# Design review of a nanobody against a Glaciecola 3'-5' exonuclease

A glutamate at the end of a helix stood out in this site on the Glaciecola 3'-5' exonuclease, because the starting nanobody approached it from both CDR2 and CDR3. All structures and binding effects described here came from computation, and none was measured.

Target sequence: MRRLSKQEISTLPLFEGLPTEATYVVSDIHKAKLAIEHISEYAVLGFDTESKPCFSKGEISTGPHLIQISTLEKVFLFPAEVTEAVNLLLPILENVHIKKVGFGLKADSVLLSRKFGIDIAGTIDLANSIQRRLKLENTIGARNSVAMILRKKLSKIVQMSNWSARPLNPKQIQYASNDAYSALVTYMRFMDLRSDDIRTRILKRDSLAFDT

Starting nanobody: QVQLVESGGGSVQAGGSLRLSCAASGYTDNIFVMGWFRQAPGKEREGVAALLSSGTKTYYADSVKGRFTVSLDNAKNTVYLQMNSLKPEDTALYYCAASRLPRLTEEDLLKMDYWGQGTQVTVSA

The predicted pose of the binder on its target:
């Protein structure tokens, strides 16, 4: 089984995440309490982090600078410096029975342990899960996974921006929101496809017509 | 395919207790809500109690709050209903149900995907 090529992905329609009004920057404790109330209605969350890039040799990351939590209806962006808000989120991150779905989560786990002293639990790394079911030679990233499972392409705009800068600009908000939300939507679709159905539908590429 | 098997029903006098169990088997990886519904003779089926697999959210009907407790053993894919201080009005066929929706709100209780065959609970005066 091979991954999609860049050319094959380029022909796909753009992944259009949740509308802008469904993304919330959790900038204070009151917003955090509302976010946690909503998040607690879900057993599966889209998850990602963003960090200010390191450009100097030997530089140690001070990230994460942003933590993204997506439900099927909303995305919450937690600036890491808003300590009161992040403290309400940490028990959710540590709860093994709340699934956090994302891509390449080992790096995120290291950063969370370093900065907040917690061990994230209940993680599902889709890169590994998709690799195993489709018998790919290597893990695949979010863009290829979204293309293969959802038949949509993700934008890479602002990936290397300064995630510690405040306020977040609209393109940063959209990018961070879509990283977490696309992982959740990909997971939900991936779980609905049975093993034999997934292999058949992905190989044919025209059989992934249904939304969750 | 998910199969739900209830057990623990029976007859009890008012004021007594029963514990219902429901084991889910088959492809359970995308089951995120489990709960209990009941249907008394001549009445519509109603939600009794439900629980999100994360343990962060529960639902109870007003008529059972403080008397019934729903719990989940994630390792066994088994939901329990502890029914205390039972009343004749609790007499019904009790159904286990499960949902693939990873959310639990009152609205979502109308959208359960899988149902057990039911277990009878009879409470005598």
């Amino acid at each position: 089984m091979r991954r999609l090529s860049k050319q094959e992905i380029s022909t796909l329609p753009l992944f259009e995440g949740l509308p802008t009004e469904a993304t919330y920057v959790v900038s204070d404790i009151h917003k955090a309490k509302l976010a946690i109330e909503h998040i607690s209605e879900y057993a599966v969350l889209g998850f990602d982090t963003e960090s200010k890039p390191c450009f100097s040799k030997g530089e140690i990351s001070t990230g994460p600078h942003l933590i993204q939590i997506s439900t099927l209806e909303k995305v919450f962006l937690f600036p890491a410096e808003v300590t009161e808000a992040v403290n309400l989120l940490l028990p959710i991150l540590e709860n093994v029975h709340i699934k956090k779905v994302g891509f390449g989560l080992k790096a995120d786990s290291v950063l969370l342990s370093r900065k907040f002293g917690i061990d994230i639990a209940g993680t599902i790394d889709l890169a590994n899960s998709i690799q195993r079911r489709l018998k790919l030679e290597n893990t695949i990233g979010a863009r290829n996974s979204v293309a293969m499972i959802l038949r949509k392409k993700l934008s890479k705009i602002v990936q290397m921006s300064n995630w510690s800068a405040r306020p977040l600009n609209p393109k940063q908000i959209q990018y961070a929101s879509n990283d977490a939300y696309s992982a959740l939507v990909t997971y939900m679709r991936f779980m609905d496809l049975r093993s034999d159905d997934i292999r058949t539908r992905i190989l044919k590429r025209d059989s992934l017509a249904f939304d969750t | 395919q998910v199969q739900l098997v209830e057990s623990g029903g029976g007859s009890v006098q008012a004021g007594g207790s029963l514990r219902l169990s429901c084991a889910a088997s088959g492809y359970t990886d995308n089951i995120f809500v489990m709960g209990w519904f009941r249907q008394a003779p001549g009445k519509e089926r109603e939600g009794v109690a439900a629980l999100l697999s994360s343990g962060t959210k529960t639902y109870y009907a007003d008529s059972v709050k403080g008397r019934f407790t729903v719990s989940l053993d994630n390792a066994k894919n088994t939901v329990y209903l502890q029914m205390n201080s039972l009343k004749p009005e609790d007499t019904a066929l009790y159904y286990c149900a499960a949902s693939r929706l990873p959310r639990l709100t009152e609205e979502d209780l109308l959208k359960m995907d899988y149902w057990g065959q039911g277990t009878q609970v009879t409470v005598s005066a």

Numbering runs sequentially along each chain rather than by an antibody scheme. The glutamate, target E41, led into a loop at Y42 and A43 and a strand at V44, near the hydrophobic L72 and M188. Every mutation was made in the binder, and each mutant was compared with the parent sequence, meaning the best design at that point.

1. L52I+S54Y+T56V+R103Y was predicted to destabilize the complex greatly, and no reliable binding mode emerged. In CDR2, T56 had hydrogen-bonded to the backbone of target S40, which valine's side chain cannot do. In CDR3, R103 had formed a salt bridge with target E73, and tyrosine lacks the charge. Either loss could have mattered.

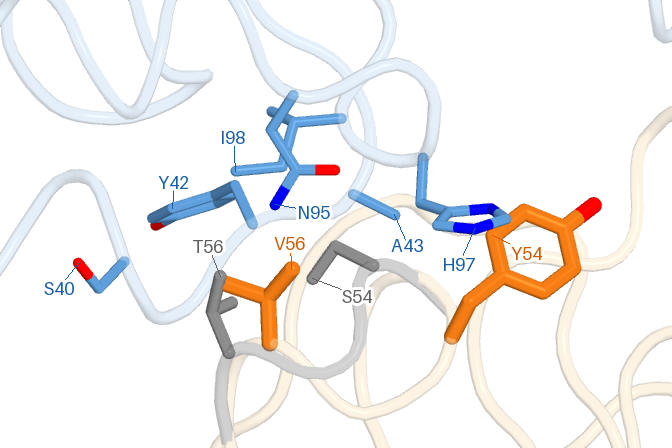
T56V and S54Y near target S40, A43 and I98, with old side chains gray, new ones orange and target residues blue. Throughout, dashed lines are the polar contacts of just the one model drawn; a bond that most other predictions lack is treated as absent in the text.

2. The modeled complex suggested that N30Q+F32K+S54Q+T105N loosened binding severely, leaving the nanobody's position uncertain. In CDR1, F32 had rested against target A43 and V44, and N30 had hydrogen-bonded to target D192. Lysine probably suited that nonpolar patch poorly, though its effect was not isolated.

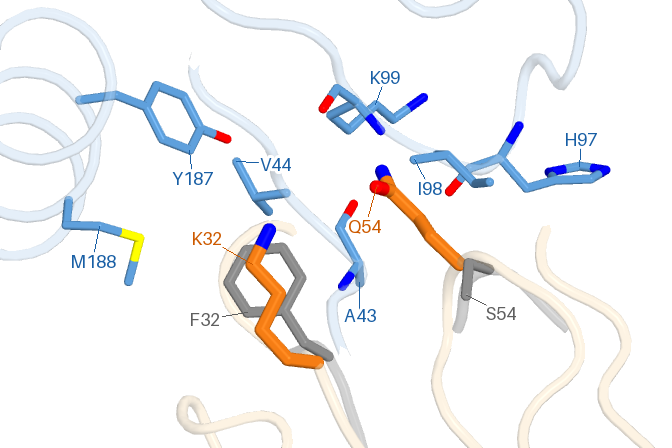
S54Q and F32K, laid onto the parent pose, near target A43, V44 and I98.

3. With S53P+P102T, predicted affinity decreased sharply. At the CDR3 tip, T102 kept proline's backbone hydrogen bond to target A43 but lost target L72. In CDR2, P53 no longer grazed A43, and binder L52 and S54 also came away from it. New salt bridges to target E41 and D192 apparently could not make up for the reduced packing.

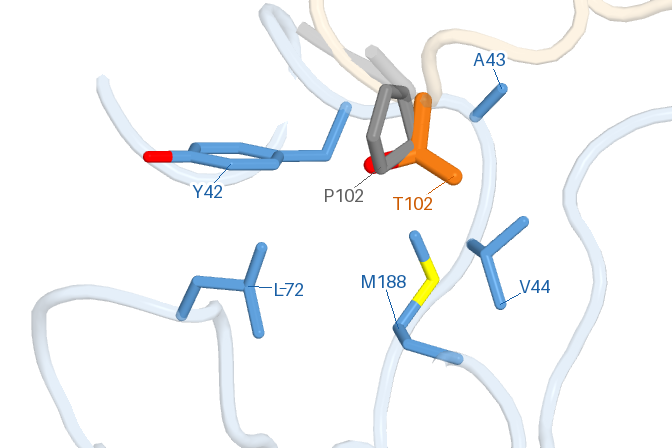
P102T beside target A43, V44, L72 and M188.

4. After D29L+L52G+P102S, computed affinity was much lower, with no dependable placement. Binder L52 had covered target E41, Y42 and A43, while P102 had met target V44, L72 and M188. Glycine and serine plausibly removed too much nonpolar surface from the center of the interface.

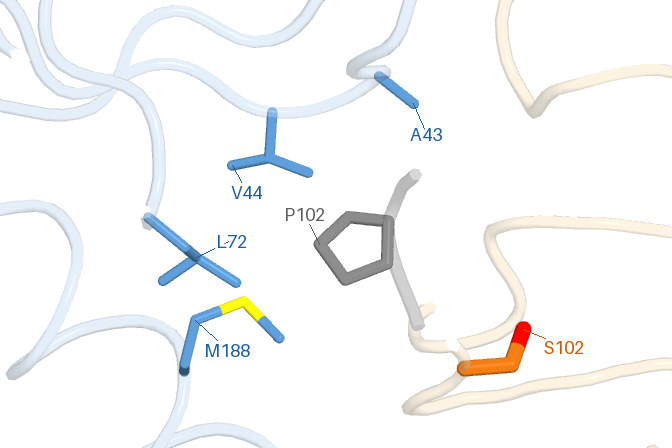
P102S, laid onto the parent pose, near target V44, L72 and M188.

5. Evaluating S54F+T56D+P102L suggested far poorer binding, again without a clear pose. Leucine kept position 102 hydrophobic, so that property alone did not secure the mutant. Phenylalanine may have crowded target A43 and I98, where binder S54 had sat, and D56 would have brought negative charge near target E41.

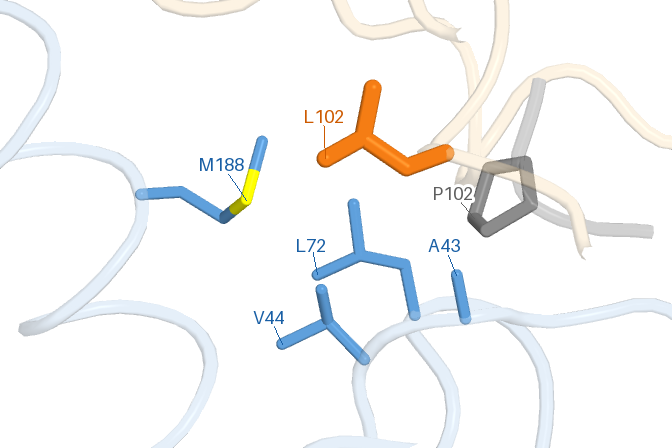
P102L beside target V44, L72 and M188.

6. Y27L+F32V+L52F+R103Y was predicted to leave the complex far less stable, with its geometry unresolved. The mutations removed the hydroxyl of binder Y27, which had hydrogen-bonded to the backbone of target M191, and shrank the side chain over target A43 and V44. The charge facing target E73 also went. Their shares of the loss could not be separated.

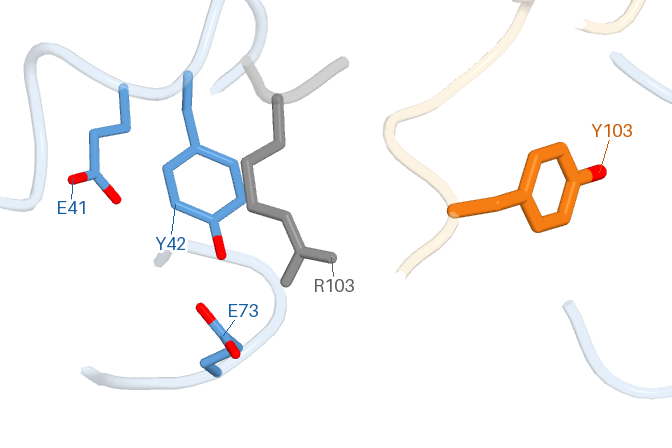
R103Y, laid onto the parent pose, near target E41, Y42 and E73.

7. The modeled complex suggested that R103K+D108S tightened binding, and this mutant became the parent sequence. K103 kept arginine's contacts, added a salt bridge with target E41 and reached target I202. Binder K57 also settled against target S40. Lysine's compact charged tip seemed well suited to sharing the glutamates. Position 108 made no lasting contact, although removing an acid may have helped indirectly.

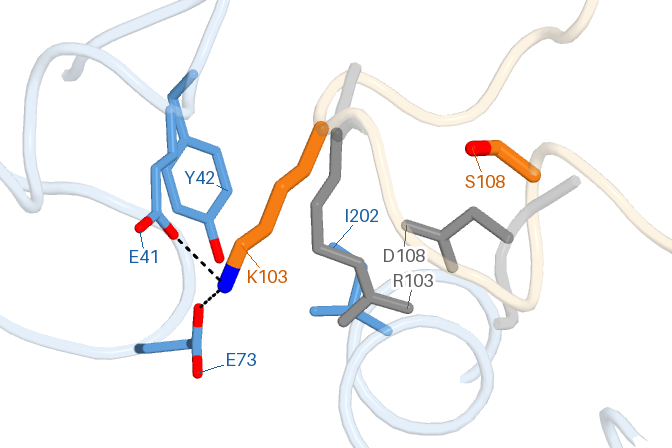
R103K and D108S near target E41, Y42, E73 and I202, with the old binder laid onto the new pose.

8. With L101R+L104Y+E106M+D113S, expected affinity fell steeply and no trustworthy pose remained. In CDR3, L101 had lain against target I198 and R201, so arginine there may have repelled R201. The other replaced residues had made little or no contact, offering few clues.

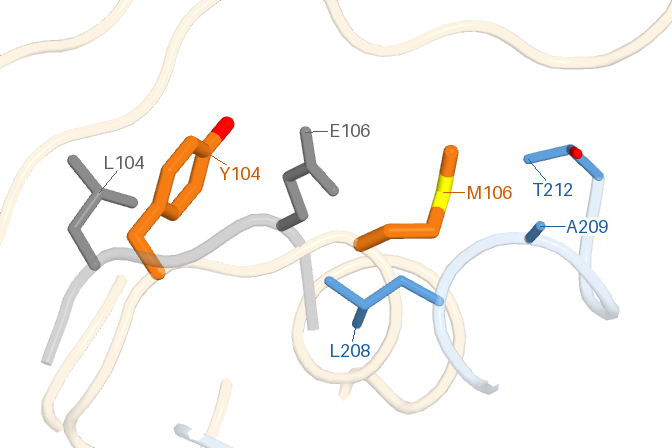
L104Y and E106M, laid onto the parent pose, with target L208, A209 and T212.

9. After N30G+V33I+S53T+P102I, predicted affinity was higher, and all were carried forward. In the parent, P102 had contacted target M188 and I198. In a shifted pose, I102 nestled among target Y42, V44, L72, L184 and M188 while keeping the backbone bond to A43. Binder F32 gained target Y187, and binder R100 formed a salt bridge with target D192. G30 gave up contact with target L193, while positions 33 and 53 stayed marginal. Fuller occupation of the hydrophobic pocket was the likeliest explanation, though I102 was not tested alone.

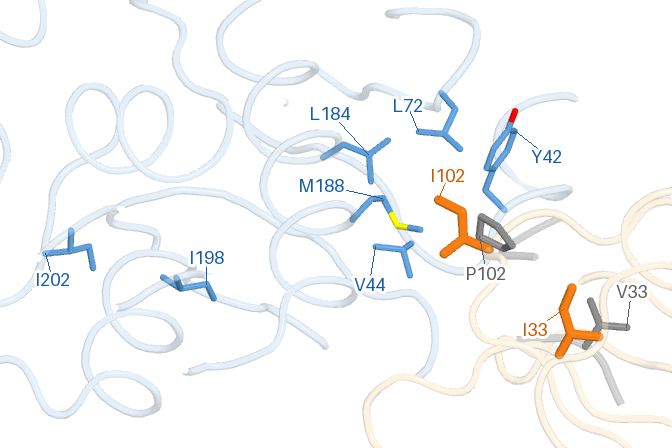
P102I and V33I with target Y42, V44, L72, L184 and M188.

10. Evaluating L52Y+T53I+R100T pointed to much poorer binding, with no settled orientation. Threonine could not keep binder R100's salt bridge to target D192, and tyrosine may have been too large for L52's place against target E41 and Y42.

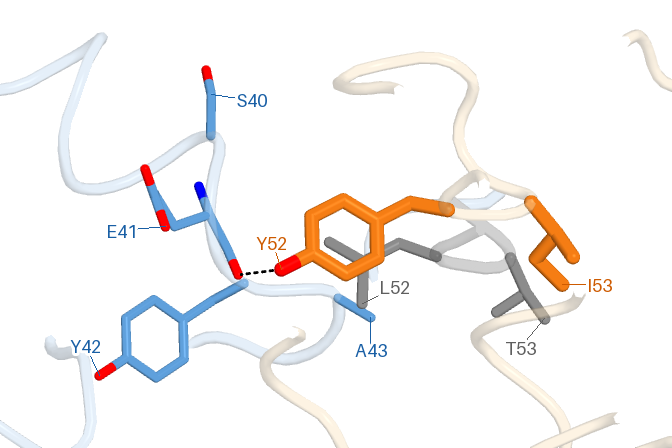
L52Y and T53I beside target E41, Y42 and A43.

11. L52P+S54L+I102G+K103L was predicted to destabilize the complex severely, and the nanobody could not be placed reliably. Glycine removed the side chain that had filled the target pocket, and L103 could not pair with target E41 or E73. These combined losses probably left CDR3 with little grip.

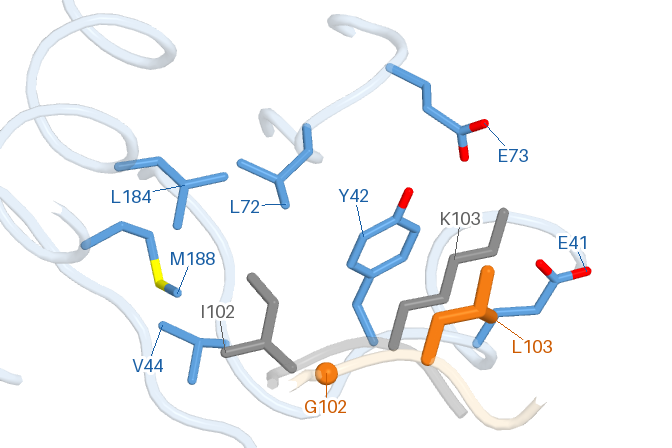
I102G and K103L, laid onto the parent pose, near target E41, V44, L72 and E73.

12. Modeling suggested that S54A+K103P+L104I loosened binding greatly and left no convincing pose. Proline removed binder K103's charge from target E41 and E73, and may have distorted the backbone next to I102. That seemed more disruptive than trimming S54 beside target A43 and I98, although the effects were not separated.

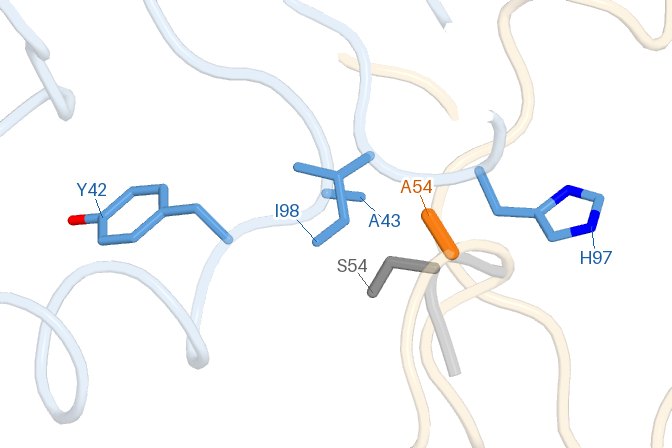
S54A, laid onto the parent pose, near target A43 and I98.

13. With L52N+T53I, predicted affinity decreased markedly. Binder L52 had sat firmly against target E41 and Y42, whereas N52 only skimmed S40 through A43. I53 made the same faint contacts as threonine. This pointed to the loss of leucine's nonpolar surface as the probable cause.

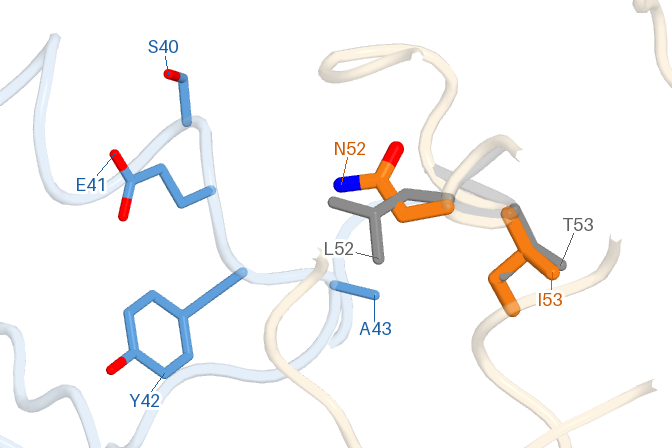
L52N and T53I beside target S40, E41, Y42 and A43.

14. After L52M+L104T, computed affinity was far lower and the pose was uncertain. Methionine preserved the hydrophobicity of binder L52, and L104 had only brushed target E41. The contacts did not explain so large a loss, though leucine's branched shape or the CDR3 conformation may have mattered.

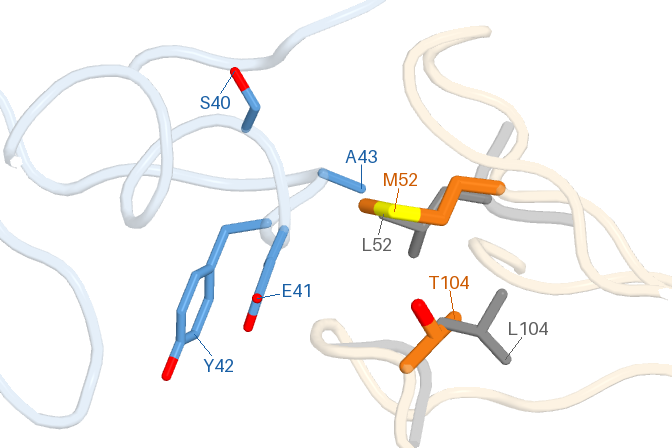
L52M and L104T near target E41, Y42 and A43.

15. Evaluating L101A+L104F+T105S suggested better binding, making this the parent sequence. F104 formed a backbone-to-backbone hydrogen bond with target E41, which L104 had only grazed in the parent. Positions 101 and 105 had no persistent contact before or after. Binder L52 regained target A43, K57 regained target S40, and S54 made a backbone hydrogen bond to target N95, while contacts with target Y187 and, through binder T56, I98 lapsed. The gain may have reflected better seating of the loops rather than any contact by the phenyl ring.

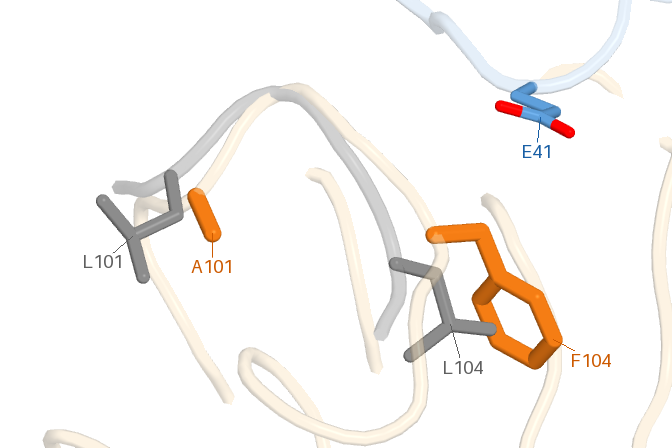
L104F and L101A near target E41.

16. G30Q+L52F+T53Y+I102Y was predicted to weaken the complex greatly. Y102 kept the backbone bond to target A43 but lost target Y42, L72 and L184, suggesting that its ring fitted the pocket poorly. The salt bridges from binder R100 to target D192 and from binder K103 to target E41 also broke. F52 retained leucine's contacts and Q30 gained a closer one with target M191, without rescuing the mutant.

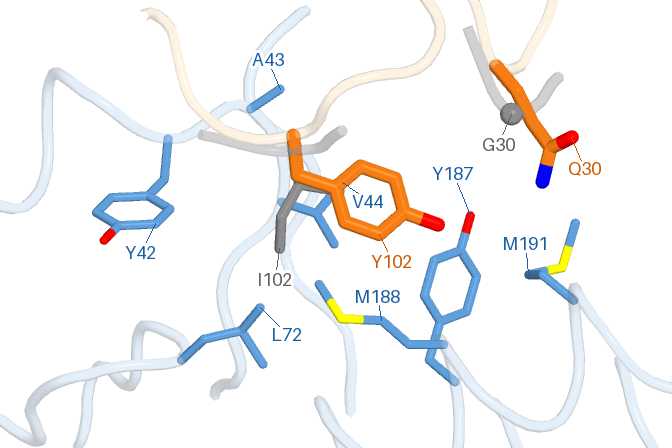
I102Y and G30Q near target Y42, V44, L72, M188 and M191.

17. The modeled complex suggested that L52N+S54M loosened binding considerably. N52 withdrew from target E41, Y42 and A43, echoing mutant 13. M54 spread across target Y42, A43, H97 and I98 but lost the hydrogen bond to N95, and binder T56 lost its packing against target S40. Extra bulk at position 54 apparently could not replace those interactions.

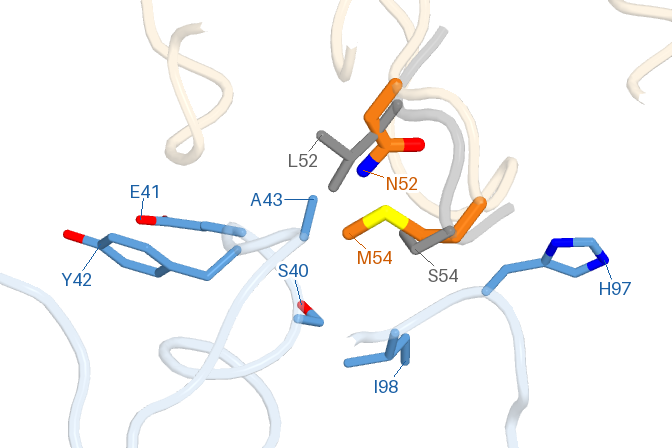
S54M and L52N beside target S40, E41, Y42, A43, H97 and I98.

18. With D29S+G30Q+F32P+S54G, expected affinity dropped heavily and the pose shifted. P32 scarcely reached target A43 and lost V44, while G54 gave up the bond to target N95 and firm contact with I98. Binder T56 and K57 lost their holds on target S40 and E41, respectively. Q30's new contact with target K99 seemed little compensation for these losses across CDR1 and CDR2.

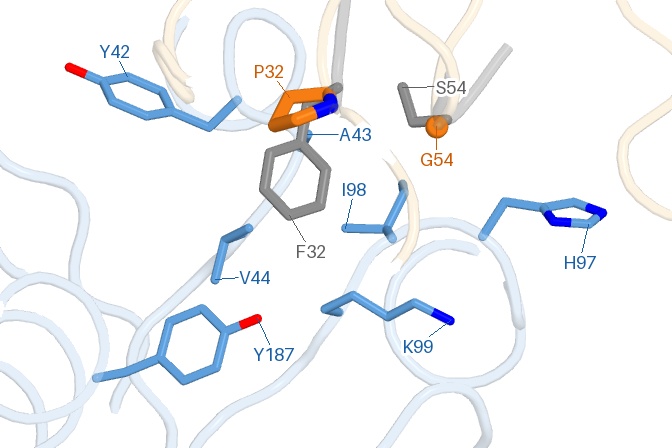
S54G and F32P near target A43, V44, H97 and I98.

Mutant 15 was the best design overall, combining R103K+D108S, N30G+V33I+S53T+P102I and L101A+L104F+T105S. It was predicted to bind far better than the starting nanobody, with a confidently modeled interface.

Final sequence: QVQLVESGGGSVQAGGSLRLSCAASGYTDGIFIMGWFRQAPGKEREGVAALLTSGTKTYYADSVKGRFTVSLDNAKNTVYLQMNSLKPEDTALYYCAASRAIKFSEESLLKMDYWGQGTQVTVSA

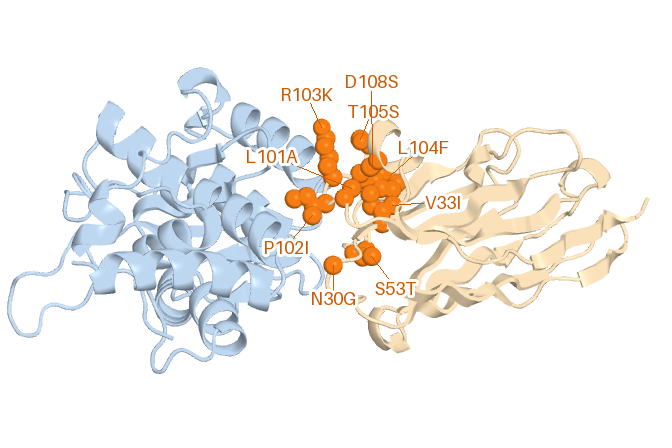
The final complex, with the target pale blue, the binder pale orange and side chains that differ from the start as orange spheres.

The predictions favored a CDR3 that followed the target backbone, with binder positions 102 and 104 hydrogen-bonded to target A43 and E41. They favored isoleucine at 102 for the pocket of target Y42, V44, L72, L184 and M188, lysine at 103 between target E41 and E73, and arginine at 100 facing target D192. Phenylalanine at 104 accompanied a gain, though its side chain's role remained unclear.

Outside CDR3, they favored aromatic F32 over target A43 and V44, branched nonpolar L52 over target E41 to A43, and small polar S54 and T56 toward target N95 and S40, with binder K57 alongside. Every mutant that replaced F32, L52, S54 or T56 was predicted to bind far worse, but none did so in isolation, so these were preferences rather than proven requirements. With the same caveat, the predictions argued against a neutral residue at 103, a tiny, polar or aromatic one at 102, and trading the close fit of CDR2 for bulk.